The target is the DUF4279 domain-containing protein from Streptomyces sioyaensis.

Target sequence: MCERFKPSKESGVVMSAEPNTSHPWVLTDVSLIIKKVDLDPEAVSQRLGITATGVYRPEQGPQGRNRGREGIWRLQCDERTTRDFSEQLNTVLSATEEKQVEIRELIMEGHEIHLSVYGFAGTGSVLPFSARDLDRISRLNLPLELSPNTNAR

Starting minibinder sequence: LSLDNFNFSSENYDVIAYRIVNRLQDEQEIYFDPQKKDYLYDAMRKIVEKVKDPEEAKKKIEELLEAVVKKYKEGGDIDDEELQEILKKAIEQL

The two are predicted to dock like this:
Amino acid sequence: MCERFKPSKESGVVMSAEPNTSHPWVLTDVSLIIKKVDLDPEAVSQRLGITATGVYRPEQGPQGRNRGREGIWRLQCDERTTRDFSEQLNTVLSATEEKQVEIRELIMEGHEIHLSVYGFAGTGSVLPFSARDLDRISRLNLPLELSPNTNAR
Amino acid sequence: LSLDNFNFSSENYDVIAYRIVNRLQDEQEIYFDPQKKDYLYDAMRKIVEKVKDPEEAKKKIEELLEAVVKKYKEGGDIDDEELQEILKKAIEQL
Repeated sequence: MCERFKPSKESGVVMSAEPNTSHPWVLTDVSLIIKKVDLDPEAVSQRLGITATGVYRPEQGPQGRNRGREGIWRLQCDERTTRDFSEQLNTVLSATEEKQVEIRELIMEGHEIHLSVYGFAGTGSVLPFSARDLDRISRLNLPLELSPNTNAR
Repeated sequence: LSLDNFNFSSENYDVIAYRIVNRLQDEQEIYFDPQKKDYLYDAMRKIVEKVKDPEEAKKKIEELLEAVVKKYKEGGDIDDEELQEILKKAIEQL
């Protein structure tokens, strides 16, 4: 017995549907994240030949920040380019895998670098990785962080 | 920090909240790690659920985000405890 329906608070009154039991995470994004105290975002972009999609600049003010002046450089692929997770991942990997030497140089200079995947993970949802993409990720030799928001929907 | 371009309906909450945080990060040049994004999304959801009037909910979310940005900029960052305290106070005042 399989009928699709949309559960709600009122679904107990009228209820029929088969849920999709193998649907992907939604509102995903994939990022290369680079962090360092006193990070110079322009120098990172120039070294990699990649324009950052987002930056957080180290504070320059007199306020005496105890957390130091950590800056962040981010290359993010998200719904503004494509809603498909596999295409988001391919976009970031394609830009990143050709820059392994430069990435190693940045790490040796004190940058912390990792790949990040974020998305809304509904009940029964999946995050699909092909074997090819897993091999590409492994070759980068970077930490990978997977961060599901499970409070969505 | 104006949310006038966003329509707060329950069918579009996840999309709207996601876009608000992306816009906030871009416009303010700030960064929220995934845990902090989860806290923000949860707080915005609670506001929308408790404040039934969409325009009032929008105003409350604007006020919340302004407080978060202010704290972030004052410290040069915001940690989880600082963020959660701001969010908790905003929810308690609903």

All structures and outcomes here come from a structural model, so they are plausible predictions that no experiment has checked.

## Trial 1: Y41F and R45L

In the binder's second helix, Y41 lies against target Y118 and F120, while R45 grazes target N151. Replacing both is predicted to be advantageous, and the result becomes the parent sequence.

F41 keeps the same aromatic partners, L45 makes no lasting contact, and binder Y18 gains packing against target F120. The hydroxyl at 41 appears dispensable, although either replacement could account for the gain.

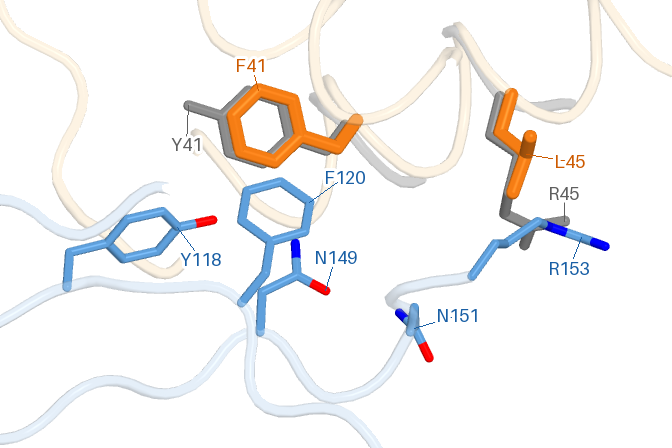
Y41F and R45L near target Y118, F120 and N151, with old side chains gray, new ones orange and target residues blue. Each close-up shows one of several predicted models, with close polar atoms joined by dashes; the text goes by what most predictions agree on, which may be fewer bonds.

## Trial 2: I30M and K37I

Binder I30, in a loop, brushes target Y56 and R74, and K37 in the second helix rests on target Y118. The pair is predicted to be severely damaging.

The model finds no reliable docking, so there are no new contacts to read. Trading a long, charged lysine for a branched hydrocarbon may be responsible, but I30M could also contribute.

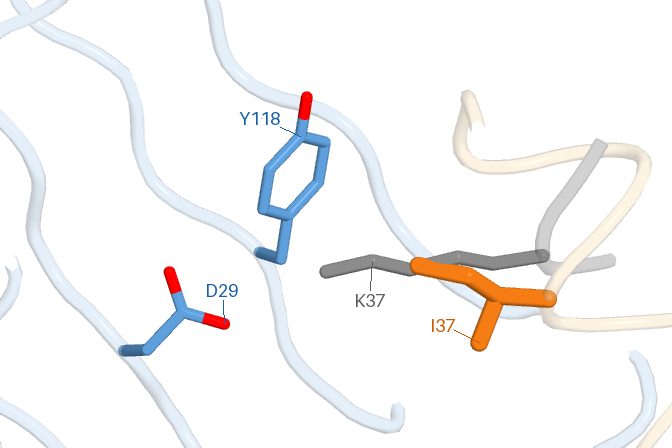
K37I with target D29 and Y118.

## Trial 3: R19Y and P34Y

R19, on the binder's first helix, packs and forms a salt bridge with target E79, close to the like-charged target R83. Binder P34, in the second helix, sits on target Y118 and S147. Together, the tyrosines are predicted to be highly damaging.

Again the binder's placement is uncertain. A large ring may not fit where the compact proline sits, and tyrosine cannot supply the charge of R19.

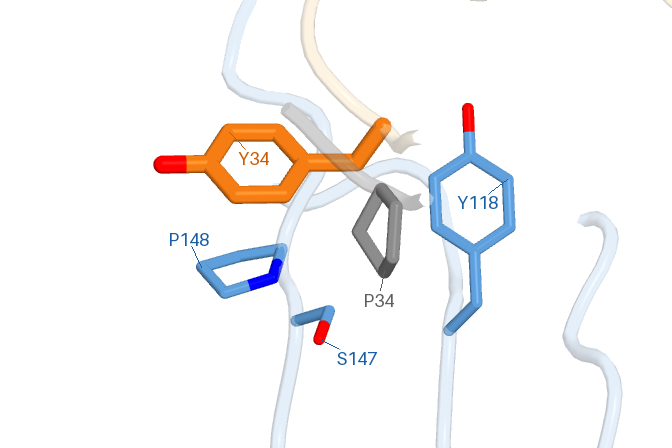
P34Y with target Y118, S147 and P148.

## Trial 4: D77G

D77, in the loop after the binder's third helix, makes only glancing contact with target Y56. Glycine here is predicted to be advantageous and is carried into the parent sequence.

The G77 backbone hydrogen-bonds to target Y56, and binder Y31 gains contact with target I33. Glycine permits backbone angles that other residues resist, which probably helps the loop settle against the target.

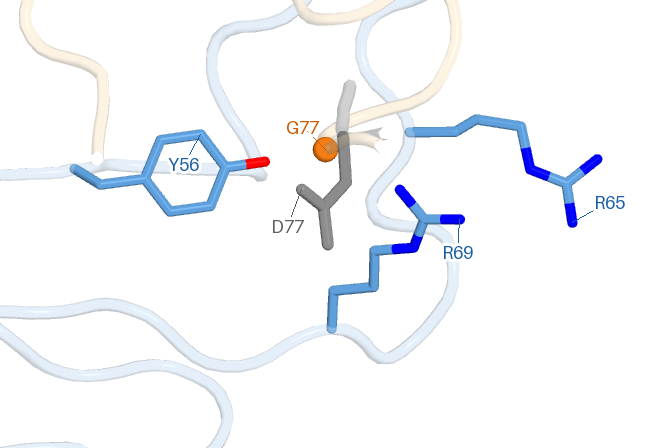
D77G with target Y56, R65 and R69.

## Trial 5: R19K and G75D

Binder R19 pairs with target E79, and G75, ending the third helix, hydrogen-bonds through its backbone to target R67. This combination is predicted to be damaging.

D75 keeps that bond and adds salt bridges to target R65 and R67, but K19 scarcely reaches E79. The shorter lysine may lose more than the aspartate gains, or the helix end may need glycine.

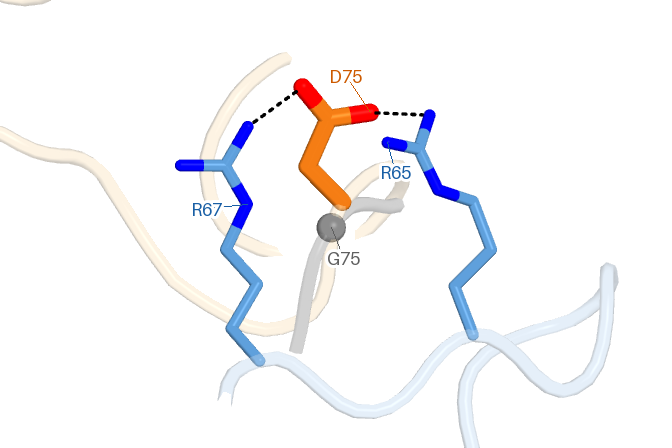
G75D with target R65 and R67.

## Trial 6: Y18M and G75N

Y18, on the binder's first helix, packs against target L27, E79 and F120 and hydrogen-bonds to target D29 and the T28 backbone. Binder G75 has its backbone bond to target R67. The two replacements are predicted to be damaging.

M18 touches target L27 and Y118 but has no hydroxyl to form the tyrosine's bonds. N75 leans on R67 without the backbone bond. Either loss could explain the decline.

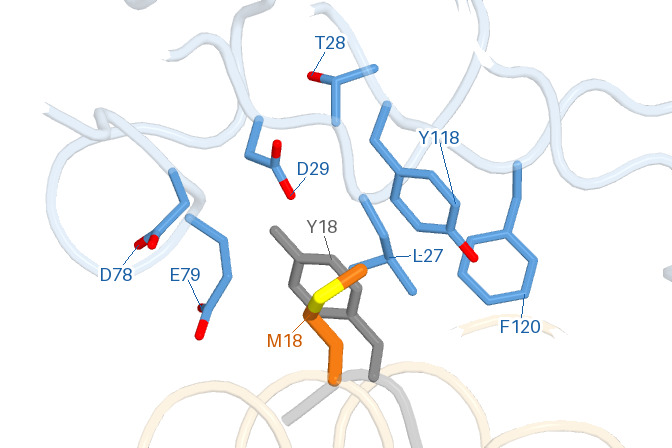
Y18M with target L27, T28, D29, E79, Y118 and F120.

## Trial 7: R19Y

Binder R19, the salt-bridge partner of target E79, is now replaced alone. Tyrosine is predicted to be damaging.

Y19 packs against target E79, R80 and R83 and hydrogen-bonds to R83, while binder Y18 loses its hold on target D29 and F120. Broader packing apparently cannot make up for the charge pair and the disturbed neighbor. The milder decline than in trial 3 suggests that P34Y added harm there, although the parent sequence differs.

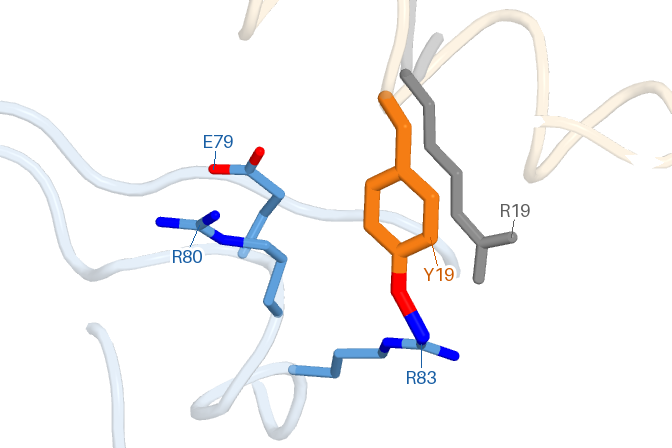
R19Y with target E79, R80 and R83.

## Trial 8: A17F

A17, in the binder's first helix, has no persistent contact with the target. Phenylalanine at this position is predicted to be strongly damaging.

F17 does not engage the target either, yet binder Y18 loses packing on target F120, binder R19 loses packing on target E79, and binder N22 loses its hydrogen bond to target Q76. The bulky ring may disturb how the helix sits within the binder.

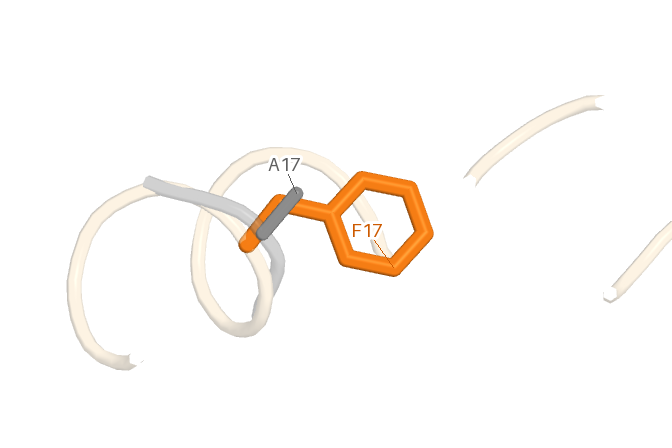
A17F, with no target residue near enough to draw.

## Trial 9: Q25H and E74Q

Binder Q25, in the first helix, skims target R74, and binder E74, in the third, skims target P62 and Q63. Changing both is predicted to be very damaging.

H25 packs on target Y56 and hydrogen-bonds to target R74, while Q74 stays peripheral. Elsewhere, binder Y18 and N22 lose hydrogen bonds, and binder K37 ends up near the like-charged target R74. Accommodating the histidine may unsettle the wider interface, though its effect is not isolated.

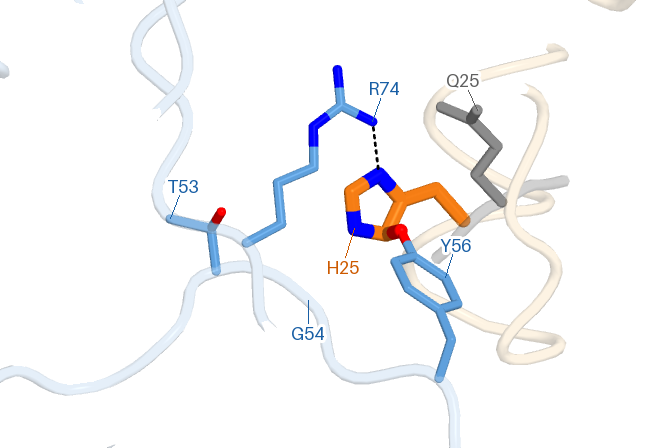
Q25H with target T53, G54, Y56 and R74.

## Trial 10: D79R

Binder D79 lies in the loop before the fourth helix and has no stable target contact in the parent sequence. The charge reversal is predicted to be tolerated, with essentially no change, and is not kept.

R79 comes near target R67, and binder Y18 loses contact with target F120. A flexible side chain at the edge can presumably avoid much of the repulsion.

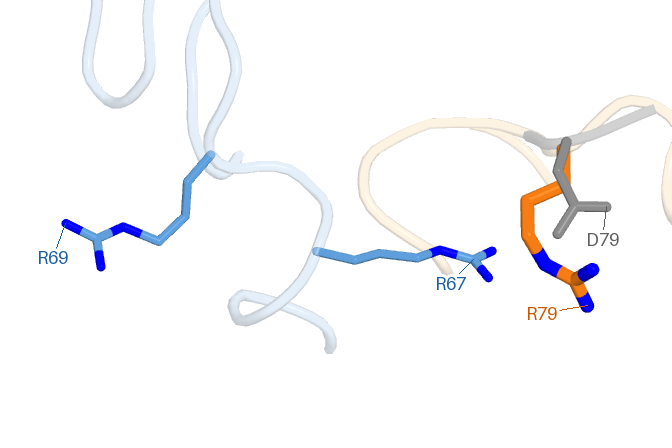
D79R with target R67 and R69.

## Trial 11: E29I and K73F

Binder E29, in the first connecting loop, forms a salt bridge with target R57. Binder K73, in the third helix, lightly touches target G61 and P62. The hydrophobic replacements are predicted to be damaging.

I29 only brushes target V55 and Y56, and F73 packs on target E59. Binder Y72 and G76 both let go of target Y56. The lost salt bridge and the loosened grip on Y56 are both plausible causes.

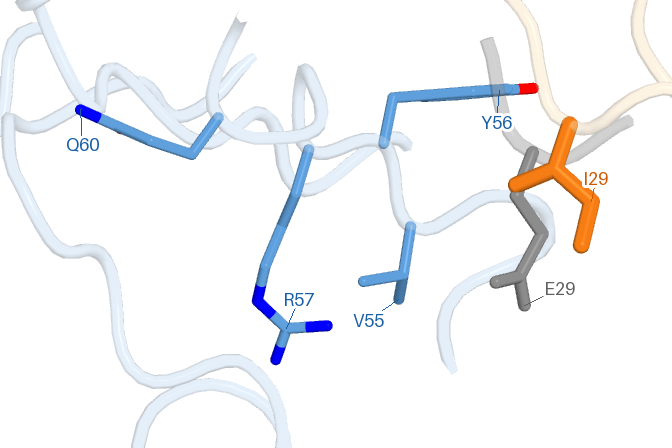
E29I with target V55, Y56, R57 and Q60.

## Trial 12: R19Y and D42Y

Binder R19 pairs with target E79, while D42, in the second helix, just reaches target N151. This pair is predicted to be severely damaging.

Y19 retains packing on E79 without the salt bridge, and Y42 finds no regular partner. Binder V15 and Y18 lose packing on target L27 and F120, respectively. Since R19Y alone costs less, D42Y probably adds harm, though its own contacts do not show why.

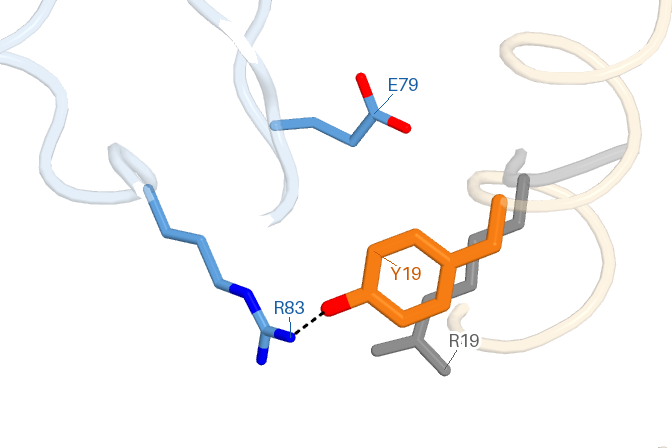
R19Y with target E79 and R83.

## Trial 13: K37V and Y72M

In this parent sequence, binder K37 both packs on target Y118 and forms a salt bridge with target D29. Binder Y72, in the third helix, rests on target Y56. Replacing them is predicted to be highly damaging.

No dependable complex emerges. As in trial 2, a branched hydrophobic residue displaces K37, which casts suspicion on that position, but removing the Y72 ring may matter too.

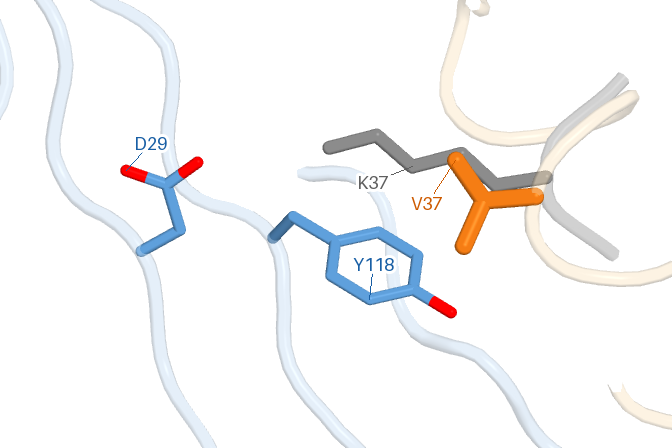
K37V with target D29 and Y118.

## Trial 14: D26W

D26, on the binder's first helix, forms salt bridges with target R74 and R80. Tryptophan is predicted to be strongly damaging.

The binder shifts, with W26 lying against target T53, Q76, C77 and D78. Binder Y18 and N22 lose their hydrogen bonds to target D29 and Q76. A large neutral ring seems a poor substitute for a carboxylate between arginines.

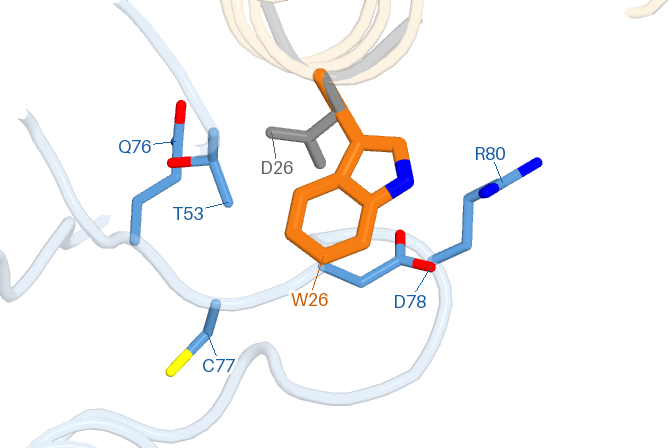
D26W with target T53, Q76, C77, D78 and R80, the old binder overlaid on the new pose.

## Trial 15: Y31F

Binder Y31, in the first connecting loop, packs against target I33, I72 and R74. Removing its hydroxyl is predicted to be damaging.

F31 keeps the same partners, while binder Y18 loses its bond to the target T28 backbone. The hydroxyl may suit the polar surroundings of target R74, but the contacts give no clear explanation.

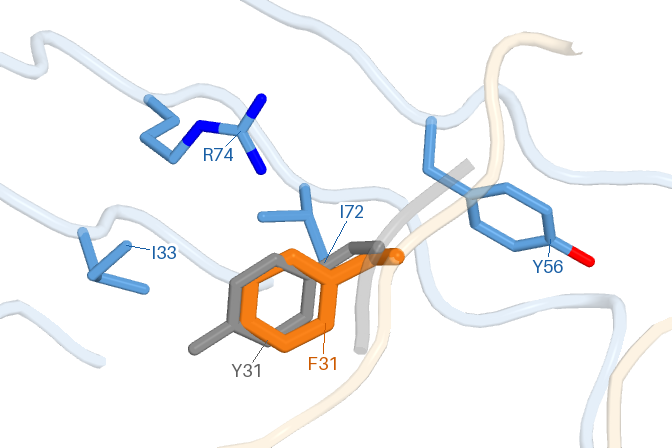
Y31F with target I33, Y56, I72 and R74.

## Trial 16: D26V

Binder D26, which bridges target R74 and R80, now becomes valine. The replacement is predicted to be very damaging.

V26 merely grazes target T53, and the salt bridges are gone. Because small and large neutral residues both fare badly, the negative charge is probably what matters.

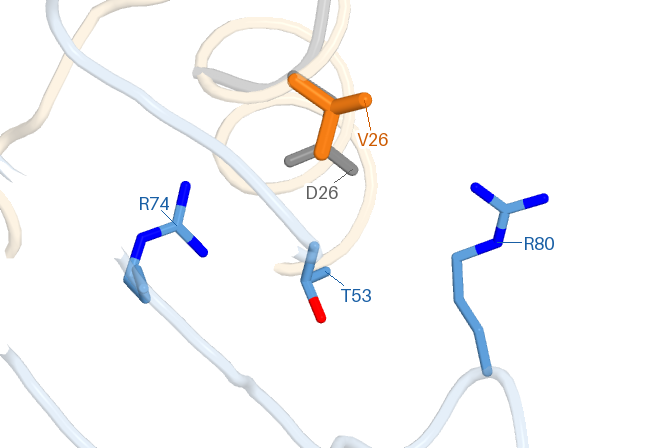
D26V with target T53, R74 and R80.

## Trial 17: E74R

Binder E74 sits in the third helix, at the fringe of target P62 and Q63. Arginine is predicted to be tolerated, making no real difference, and the parent sequence stands.

R74 of the binder only brushes target Q63, so charge seems unimportant here, which makes Q25H the likelier cause in trial 9. Binder Y18 also loses its bond to target T28 without evident cost, so that loss alone is unlikely to explain trial 15.

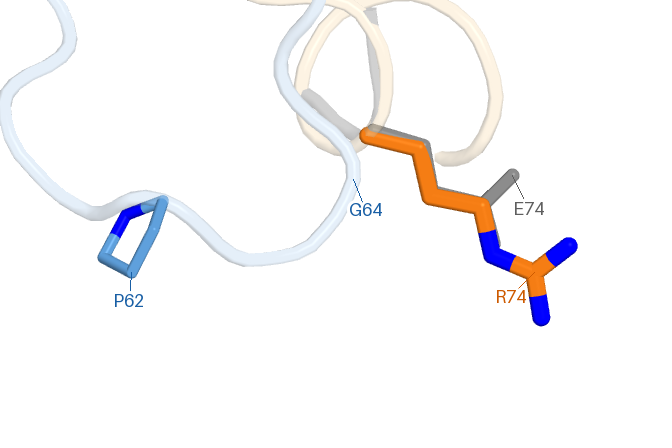
E74R with target P62 and G64.

## The resulting design

The best design carries Y41F, R45L and D77G. It is predicted to be much better than the start, and its interface is modelled with confidence.

Final sequence: LSLDNFNFSSENYDVIAYRIVNRLQDEQEIYFDPQKKDYLFDAMLKIVEKVKDPEEAKKKIEELLEAVVKKYKEGGGIDDEELQEILKKAIEQL

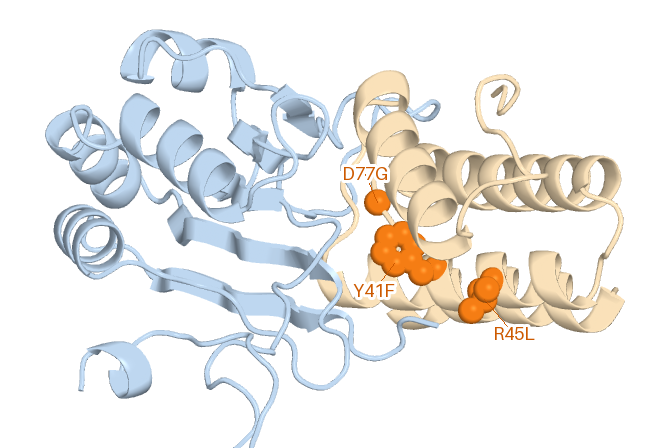
The final complex, with the target pale blue, the binder pale orange and side chains that differ from the start as orange spheres.

## What this target wants

The predictions favor matched charges along the binder's first helix, most clearly an aspartate at 26 for target R74 and R80 and an arginine at 19 for target E79. They also favor tyrosine at binder 31, against target I33, I72 and R74, and glycine at 77, whose backbone reaches target Y56.

Other preferences rest on paired replacements and are less certain. On the binder, they are tyrosine at 18 for target L27 and D29, glutamate at 29 for target R57, and lysine at 37 for target D29. Binder P34 and F41 cover target Y118, with F41 extending to F120, while binder Y72 meets target Y56 and the G75 backbone meets target R67.

Binder positions 74 and 79 accept charge reversal. The predictions argue against bulk at binder 17, probably also at 34 and 42, and against trading established salt bridges for extra packing.